# Interface edits in a nanobody designed against a cyclin-dependent kinases regulatory subunit

The target was the cyclin-dependent kinases regulatory subunit from *Rhizopus microsporus*.

Target sequence: MERVQKQKDVLDYEDKITYSSRYFDDIYEYRHVILPLEIARWLPHHGLMTEEECRALGVSQSVGWQHYMVHAPEPHILLFRRERDFLKKYPELAEKMKEEQEAKKREKEEELIKPRERDESMTTLSESSNAKPDAFVPEKP

Starting nanobody (numbered sequentially along the chain): EVQLVESGGGVVQPGGSLRLSCVASRITVRNSIIAWYRQTPGNQRDWLATIFPPDITNYADSVKGRFTVSRDNAKNTVYLQMNSLRPEDTALYYCRDLATSYWGQGTLVTVSS

A model of the two together, with the target as the first chain:
Amino acid sequence: MERVQKQKDVLDYEDKITYSSRYFDDIYEYRHVILPLEIARWLPHHGLMTEEECRALGVSQSVGWQHYMVHAPEPHILLFRRERDFLKKYPELAEKMKEEQEAKKREKEEELIKPRERDESMTTLSESSNAKPDAFVPEKP
Amino acid sequence: EVQLVESGGGVVQPGGSLRLSCVASRITVRNSIIAWYRQTPGNQRDWLATIFPPDITNYADSVKGRFTVSRDNAKNTVYLQMNSLRPEDTALYYCRDLATSYWGQGTLVTVSS
């Protein structure tokens, strides 16, 4: 029941997630993402999240962003960084990571279609069929 | 290395106002996440406010409506405007760059009659 409620909250509120522009130092590019309260209540209590865990909360951005720090007073503001110009410097790695992300998303969608589907509210069974996910260019620049 | 220098503290009566400054070097405040904290002796530092690029702000409930964080990119400075000060606002005030976790030395604010 908790898993179903989490998935519902993400579907209902992912369009309310706010994405900052990128900002930079000499080494990294940075971004922060602000979760609505309805999604933020599902944040883990134990700190940093993997890229997959962030995407499970509805975060839609290109590959390679690392959740690098938790600001405890404001845990709903996710702080991301990656090497500056990551997508330009590592295009083959970025494509491989994107393919892995798409494979995991397809696997999760198949899990939602199995017999449990009849006992739960219909969720969107597919959000992006054969197209690449919008996470590659999730926000204005 | 990042350097942050707080100033503007002093003694003020209850109901008064002060503006604190946090002057940064080796980082550009336009692109930085800067937070203000305060500390009383024997206690942990309490978060007060954060400013995010481009100018998104957030506040602890205890200071919301009384304190305002802002920045002047030309002076590479972040400000904390403190209004309606109370004796419980007496503390050492620090700014912090969240990305590097660097702390300044702090500036003392005393609110007393």

All structures and binding effects described here were computed rather than measured.

## 1. Ile33Phe/Ala99Pro

For Ile33Phe/Ala99Pro, binding was expected to fall far below that of the starting design. Binder Ile33, in CDR1, had grazed target Tyr23 and Leu79, while Ala99, in CDR3, had lightly touched target Tyr30, Tyr68 and Met69. The mutant could not be placed reliably on the target, so its contacts offered no explanation and neither edit could be singled out. The starting design remained the lead.

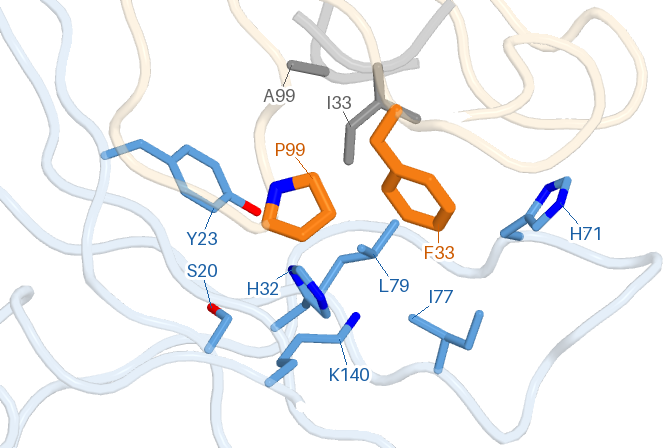
Ile33Phe/Ala99Pro near target Tyr23, His32 and Leu79, with old side chains in gray, new ones in orange and target residues in blue. Here and below, any dashes link polar atoms that lie close in one sampled model; only those that persist from model to model count as bonds in the text.

## 2. Leu98Ala

The prediction for Leu98Ala was greatly improved binding relative to the current lead. This CDR3 position rested against target His71 both before and after the edit. Elsewhere, binder Ile33 gained packing against target Leu79 and framework Tyr37 against target Pro73, while binder Asn31 lost its packing with target Tyr23. In this background, the shorter side chain may have let the surrounding surface settle more closely. The edit was carried forward.

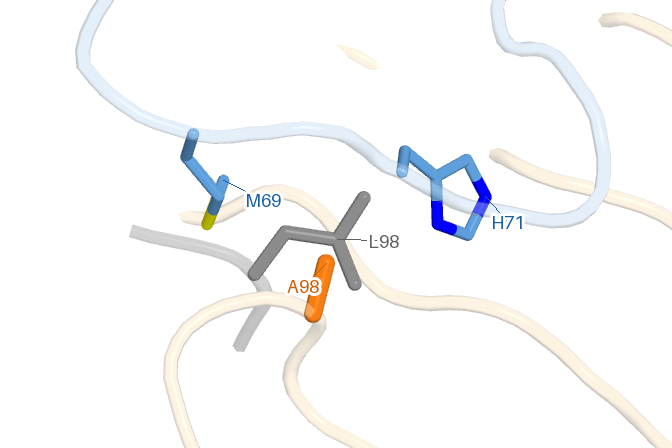
Leu98Ala beside target Met69 and His71.

## 3. Phe52Tyr/Ile56Val

The modelled outcome of Phe52Tyr/Ile56Val for engagement of the target was an improvement. Both edits lay in CDR2. Tyr52 kept the phenylalanine's contacts with target His32, Glu74, Ile77 and Leu79 and added a hydrogen bond to Glu74, whereas binder position 56 only brushed target His32 with either side chain. A hydroxyl suits a neighboring carboxylate and plausibly explained the gain, although the edits were not tested separately. Both were carried forward.

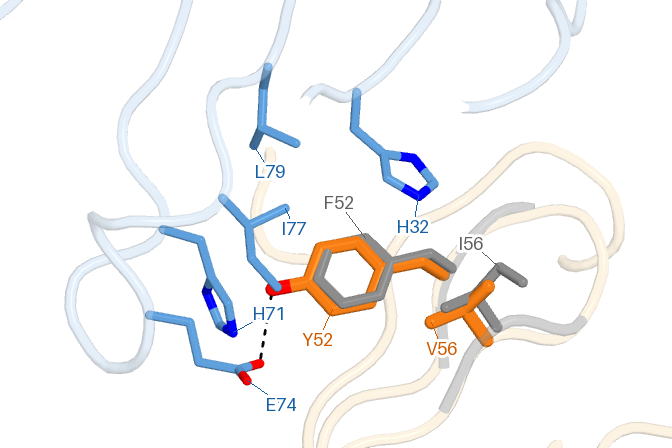
Phe52Tyr/Ile56Val with target His32, Glu74, Ile77 and Leu79.

## 4. Asn58Leu

The binder carrying Asn58Leu underperformed the current lead in predicted binding. Asn58, in CDR2, had both packed against target Glu74 and hydrogen-bonded to it. Leucine kept the packing and reached target Ile77, and binder Val56 gained packing with target His32, but the hydrogen bond was gone. The added contacts apparently did not repay the cost of setting a bulky nonpolar group against a charged one. The edit was discarded.

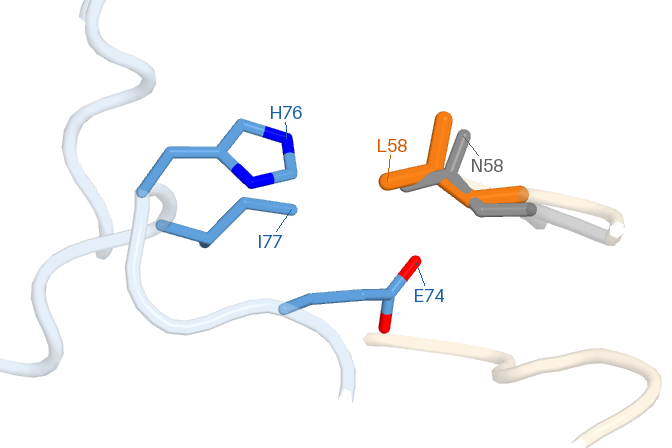
Asn58Leu beside target Glu74, His76 and Ile77.

## 5. Asn31Trp

Computationally, the Asn31Trp mutant bound less favorably than the current lead. In the lead, this CDR1 asparagine formed a hydrogen bond to the backbone of target Phe24. Tryptophan exchanged that bond for packing against target Tyr23, suggesting that a small polar side chain served this target loop better than a large ring. Asn31 was retained.

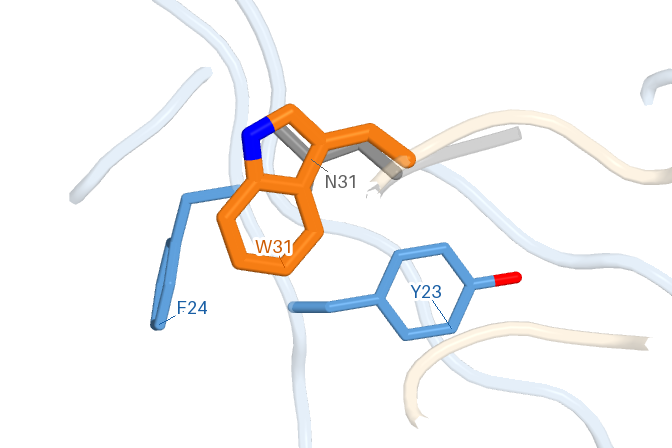
Asn31Trp beside target Tyr23 and Phe24.

## 6. Ile33Ala/Tyr52Thr

The outcome of Ile33Ala/Tyr52Thr was a large loss of predicted binding. Binder Ile33 had lain against target Leu79, and binder Tyr52 had covered target His32, Glu74, Ile77 and Leu79 while hydrogen-bonding to Glu74. No dependable arrangement emerged for the mutant. Shrinking both side chains probably removed too much packing from one patch, but the share of each was unknown. Neither edit was kept.

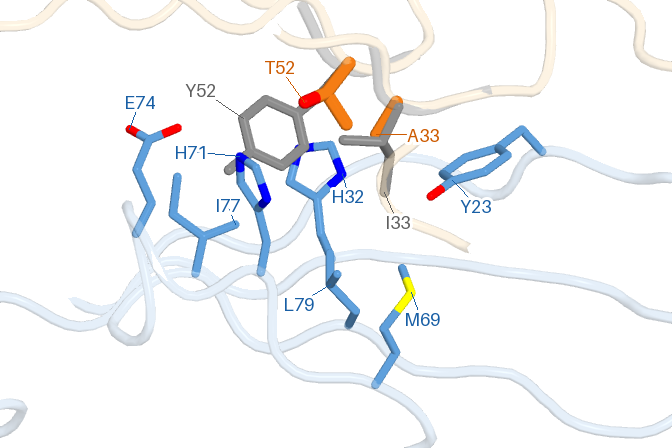
Ile33Ala/Tyr52Thr laid onto the earlier design's pose, with target His32, Glu74, Ile77 and Leu79.

## 7. Asn31Tyr/Ile33Phe

For Asn31Tyr/Ile33Phe, binding was expected to fall sharply. Aromatic rings replaced the CDR1 residues that had bonded to the backbone of target Phe24 and packed against target Leu79. The mutant's position was too uncertain for new contacts to be assigned. It shared Ile33Phe with the first mutant, which cast suspicion on that edit without isolating it. The lead was unchanged.

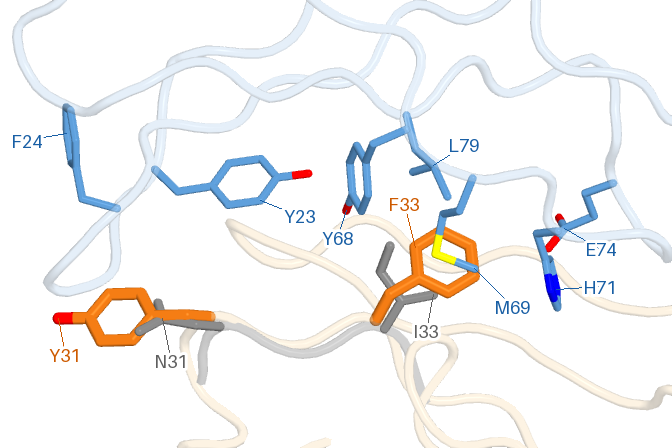
Asn31Tyr/Ile33Phe with target Tyr23, Phe24 and Leu79.

## 8. Thr50Glu/Val56His

The prediction for Thr50Glu/Val56His was greatly weakened binding relative to the current lead. Within CDR2, Thr50 had hydrogen-bonded to target His71 and Glu74, whereas Val56 had scarcely reached target His32. The mutant had no reliable placement. A longer, negatively charged side chain beside target Glu74 could have been repelled, although a contribution from the new histidine could not be excluded. Both edits were dropped.

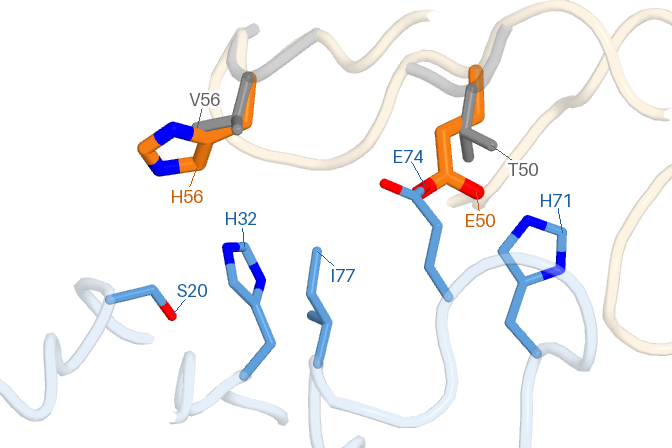
Thr50Glu/Val56His laid onto the earlier design's pose, with target His32, His71 and Glu74.

## 9. Ala98Val/Ala99Ile

The computed effect of Ala98Val/Ala99Ile on engagement of the target was an improvement. In CDR3, Val98 kept the contact with target His71 and added target Met69, while position 99 moved its packing from Met69 to target Tyr30. Binder Asn31 regained packing with target Tyr23, although packing was lost between binder Tyr37 and target Pro73 and between binder Thr50 and target His71. Together, the branched side chains probably covered the methionine and aromatic surface better than two alanines had. Both edits entered the lead.

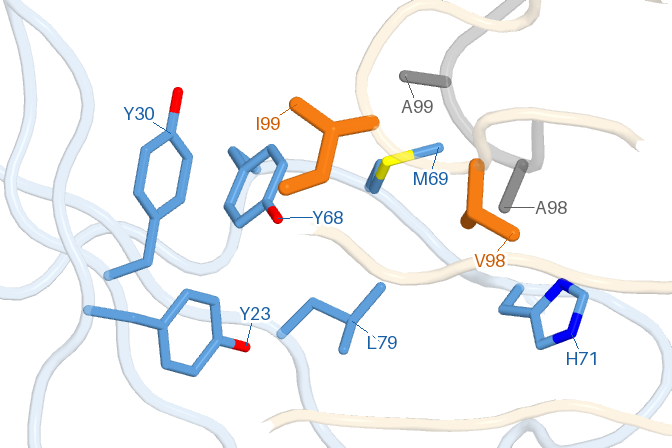
Ala98Val/Ala99Ile with target Tyr30, Tyr68, Met69 and His71.

## 10. Asn31Ile

The binder carrying Asn31Ile was predicted to underperform the current lead. The CDR1 asparagine had packed against target Tyr23 and bonded to the backbone of target Phe24. Isoleucine did neither and instead met target Asp25, a poor partner for a hydrocarbon side chain. As with tryptophan, loss of the backbone hydrogen bond was a likely cause. The edit was not kept.

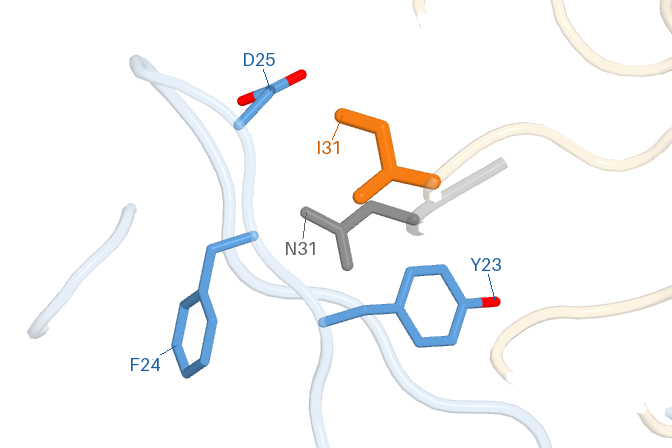
Asn31Ile beside target Tyr23, Phe24 and Asp25.

## 11. Tyr52Leu

Computationally, the Tyr52Leu mutant bound less favorably than the current lead. Leucine at this CDR2 position still reached target His32 and Ile77, but lost both the packing and the hydrogen bond with target Glu74. Hydrophobic contact alone therefore seemed unable to replace a ring bearing a polar tip. Tyr52 was retained.

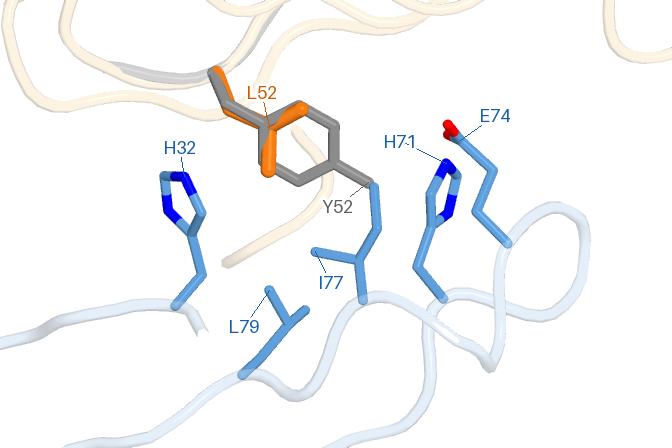
Tyr52Leu with target His32, Glu74 and Ile77.

## 12. Ile33Phe

The outcome of Ile33Phe alone was a large loss of predicted binding. The CDR1 isoleucine had rested on target Leu79, and no trustworthy complex was obtained with phenylalanine. The space beside this target strand may have been too small for the ring. This edit could thus have been enough to account for the losses in mutants 1 and 7, leaving the effects of its partners there unresolved. The lead kept Ile33.

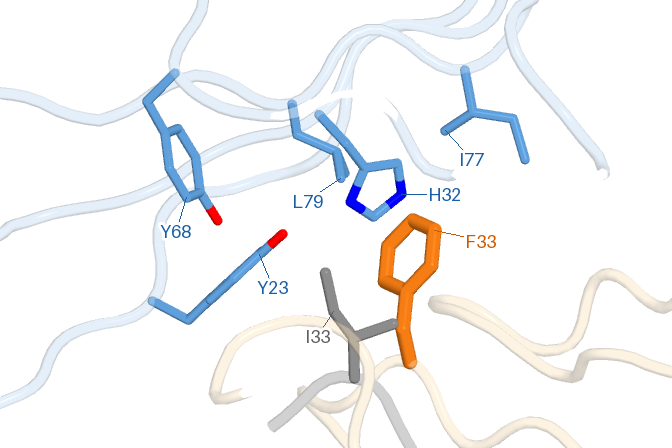
Ile33Phe with target Tyr23, His32, Ile77 and Leu79.

## 13. Asn31Gly/Ile99Gly

For Asn31Gly/Ile99Gly, binding was expected to fall. In CDR1, Gly31 lost the bond to the backbone of target Phe24 and only grazed target Tyr23. In CDR3, Gly99 gave up target Tyr30 and made only a glancing contact with target Met69. Lost contacts and greater loop flexibility could each have contributed, at either position. Neither edit was carried forward.

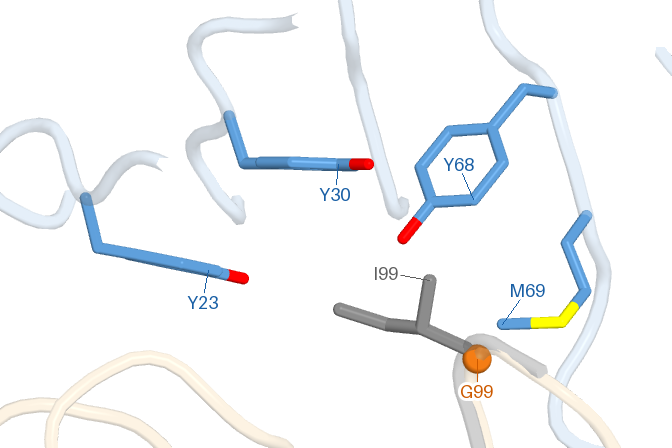
The Ile99Gly edit with target Tyr30, Tyr68 and Met69.

## 14. Val98Phe/Ile99Pro

The prediction for Val98Phe/Ile99Pro was much weaker binding than that of the current lead. Binder Phe98 contacted target Met69 and His71 as valine had, while binder Pro99 lost target Tyr30 and merely skimmed Met69. These changes did not fully explain so large a drop. The bulky ring, the backbone restriction of proline, or both may have strained CDR3. The pair was discarded.

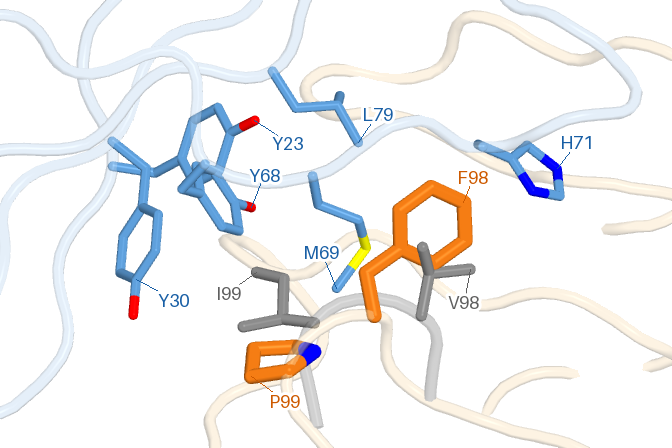
Val98Phe/Ile99Pro with target Tyr30, Met69 and His71.

## 15. Asn58Ser/Val98Leu

The modelled outcome of Asn58Ser/Val98Leu was essentially no change in engagement of the target. In CDR2, Ser58 kept a hydrogen bond to target Glu74 but lost the packing against it. In CDR3, Leu98 still contacted target Met69 and His71, and framework Trp47 gained a hydrogen bond to that histidine. Since removing Leu98 had helped greatly in mutant 2, its cost appeared to depend on the surrounding residues. The current lead was retained.

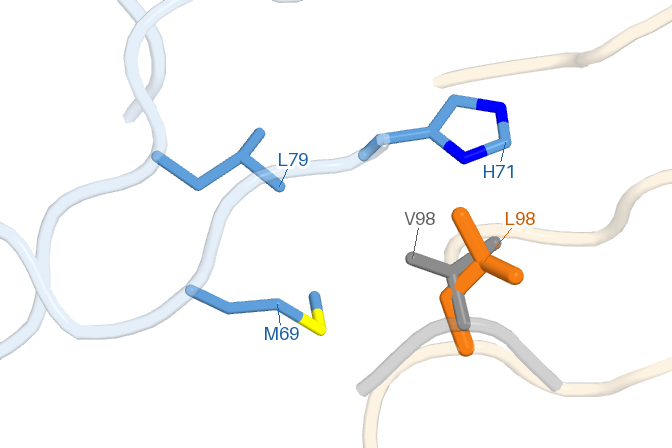
The Val98Leu edit beside target Met69, His71 and Leu79.

## 16. Ile33Pro/Val56Leu

The binder carrying Ile33Pro/Val56Leu roughly matched the current lead in predicted binding. Pro33, in CDR1, lost target Leu79 and only brushed target Tyr23, while Leu56, in CDR2, turned a marginal contact with target Ile34 into packing. Binder Asn31 also gained packing with target Phe24, as did binder Tyr37 with target Pro73. These gains may have offset the loss at position 33. Neither edit was adopted.

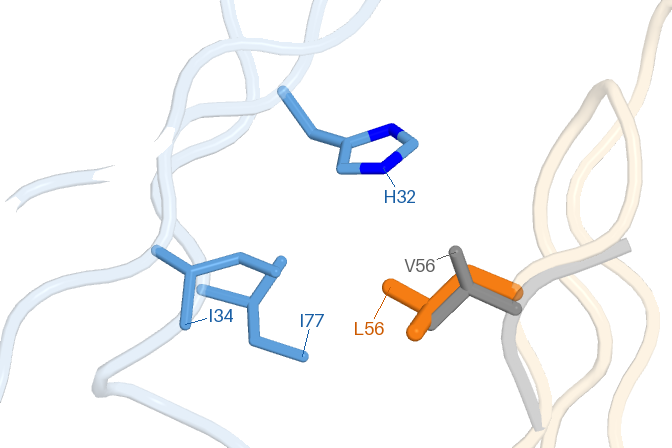
The Val56Leu edit beside target His32, Ile34 and Ile77.

## 17. Thr50Asn/Val98Leu

Computationally, the Thr50Asn/Val98Leu mutant bound far less favorably than the current lead. Thr50, in CDR2, had bonded to target His71 and Glu74, and Val98, in CDR3, had lain against target Met69 and His71. The mutant's own contacts could not be assigned with confidence. Because Val98Leu had been tolerated in mutant 15, Thr50Asn was the likelier cause, suggesting that the site needed threonine's compact shape as well as its polarity. Both edits were dropped.

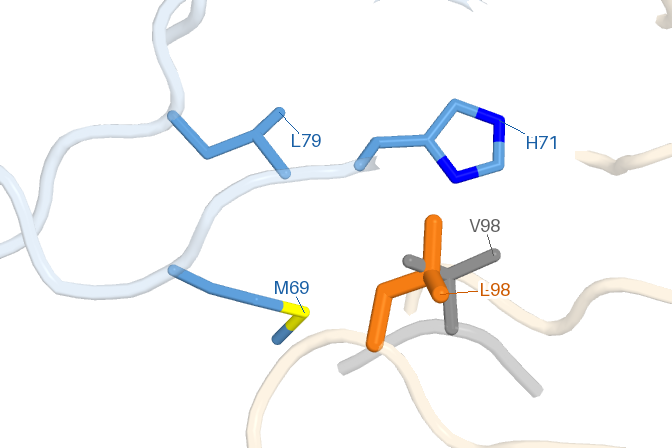
The Val98Leu edit of this mutant with target Met69, His71 and Leu79.

## 18. Asn58Gly/Ile99Leu

The outcome of Asn58Gly/Ile99Leu was no real change in predicted binding. Gly58, in CDR2, lost the hydrogen bond and most of the contact with target Glu74, while Leu99, in CDR3, exchanged target Tyr30 for Tyr68 and Met69. Binder Thr50 and Val56 gained packing with target His71 and Ile34, respectively, and the backbone of binder Pro53 formed a hydrogen bond to target His32. Binder Asn31 no longer packed against target Tyr23. The gains and losses apparently balanced, and the lead was unchanged.

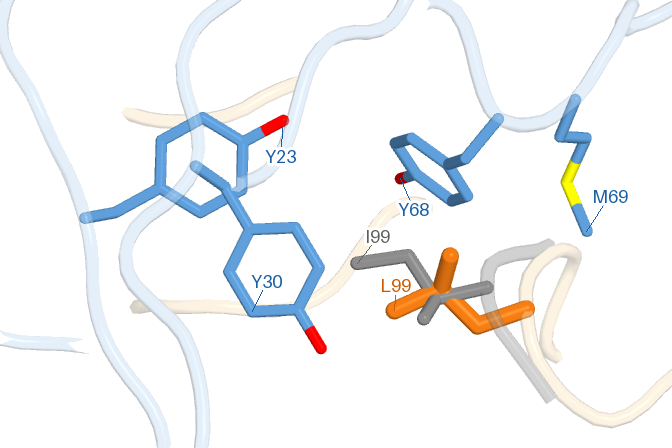
The Ile99Leu edit with target Tyr30, Tyr68 and Met69.

## Final design and the target's preferences

The best design overall was mutant 9, which differed from the start by Phe52Tyr/Ile56Val/Leu98Val/Ala99Ile. It was predicted to bind far better than the starting nanobody, and its interface was modelled with confidence.

Final sequence: EVQLVESGGGVVQPGGSLRLSCVASRITVRNSIIAWYRQTPGNQRDWLATIYPPDVTNYADSVKGRFTVSRDNAKNTVYLQMNSLRPEDTALYYCRDVITSYWGQGTLVTVSS

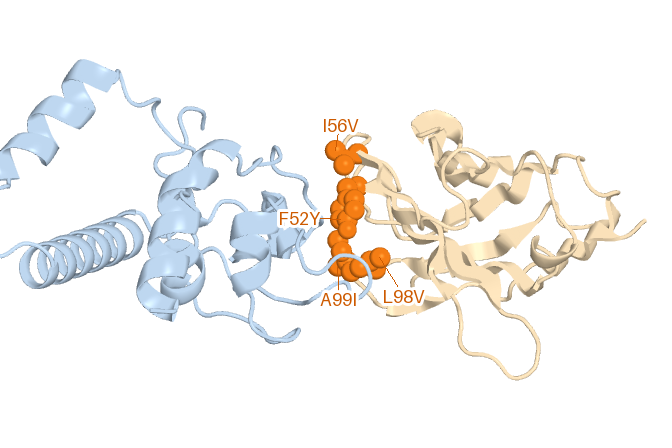
The whole final complex, with the target in pale blue, the binder in pale orange and side chains that differ from the start as orange spheres.

The predictions favored a binder that met the target loop bearing His71 and Glu74 with well-placed hydrogen bonds. Binder Thr50 bonded to both residues, and binder Tyr52 bonded to Glu74 while covering target His32 and Ile77. Binder Asn58 also engaged Glu74, though serine or glycine was tolerated there alongside other edits. Framework Trp47 lay against target Pro73 and Glu74, and binder Pro53 against target Tyr23, but neither was varied.

Around this polar center, the predictions favored moderately sized aliphatic side chains on the binder: Ile33 against target Leu79, Val98 against target Met69 and His71, and Ile99 against target Tyr30. Binder position 31 did best with asparagine, which reached the backbone of target Phe24, while the peripheral position 56 accommodated several aliphatic residues.

The clearest thing to avoid in the binder was phenylalanine at position 33. Leucine at 52 or 58 and tryptophan or isoleucine at 31 also lowered predicted binding on their own. Replacing Thr50, shrinking 33 and 52 together, placing glycine at both 31 and 99, and combining Phe98 with Pro99 were disfavored too, although that evidence came only from paired edits.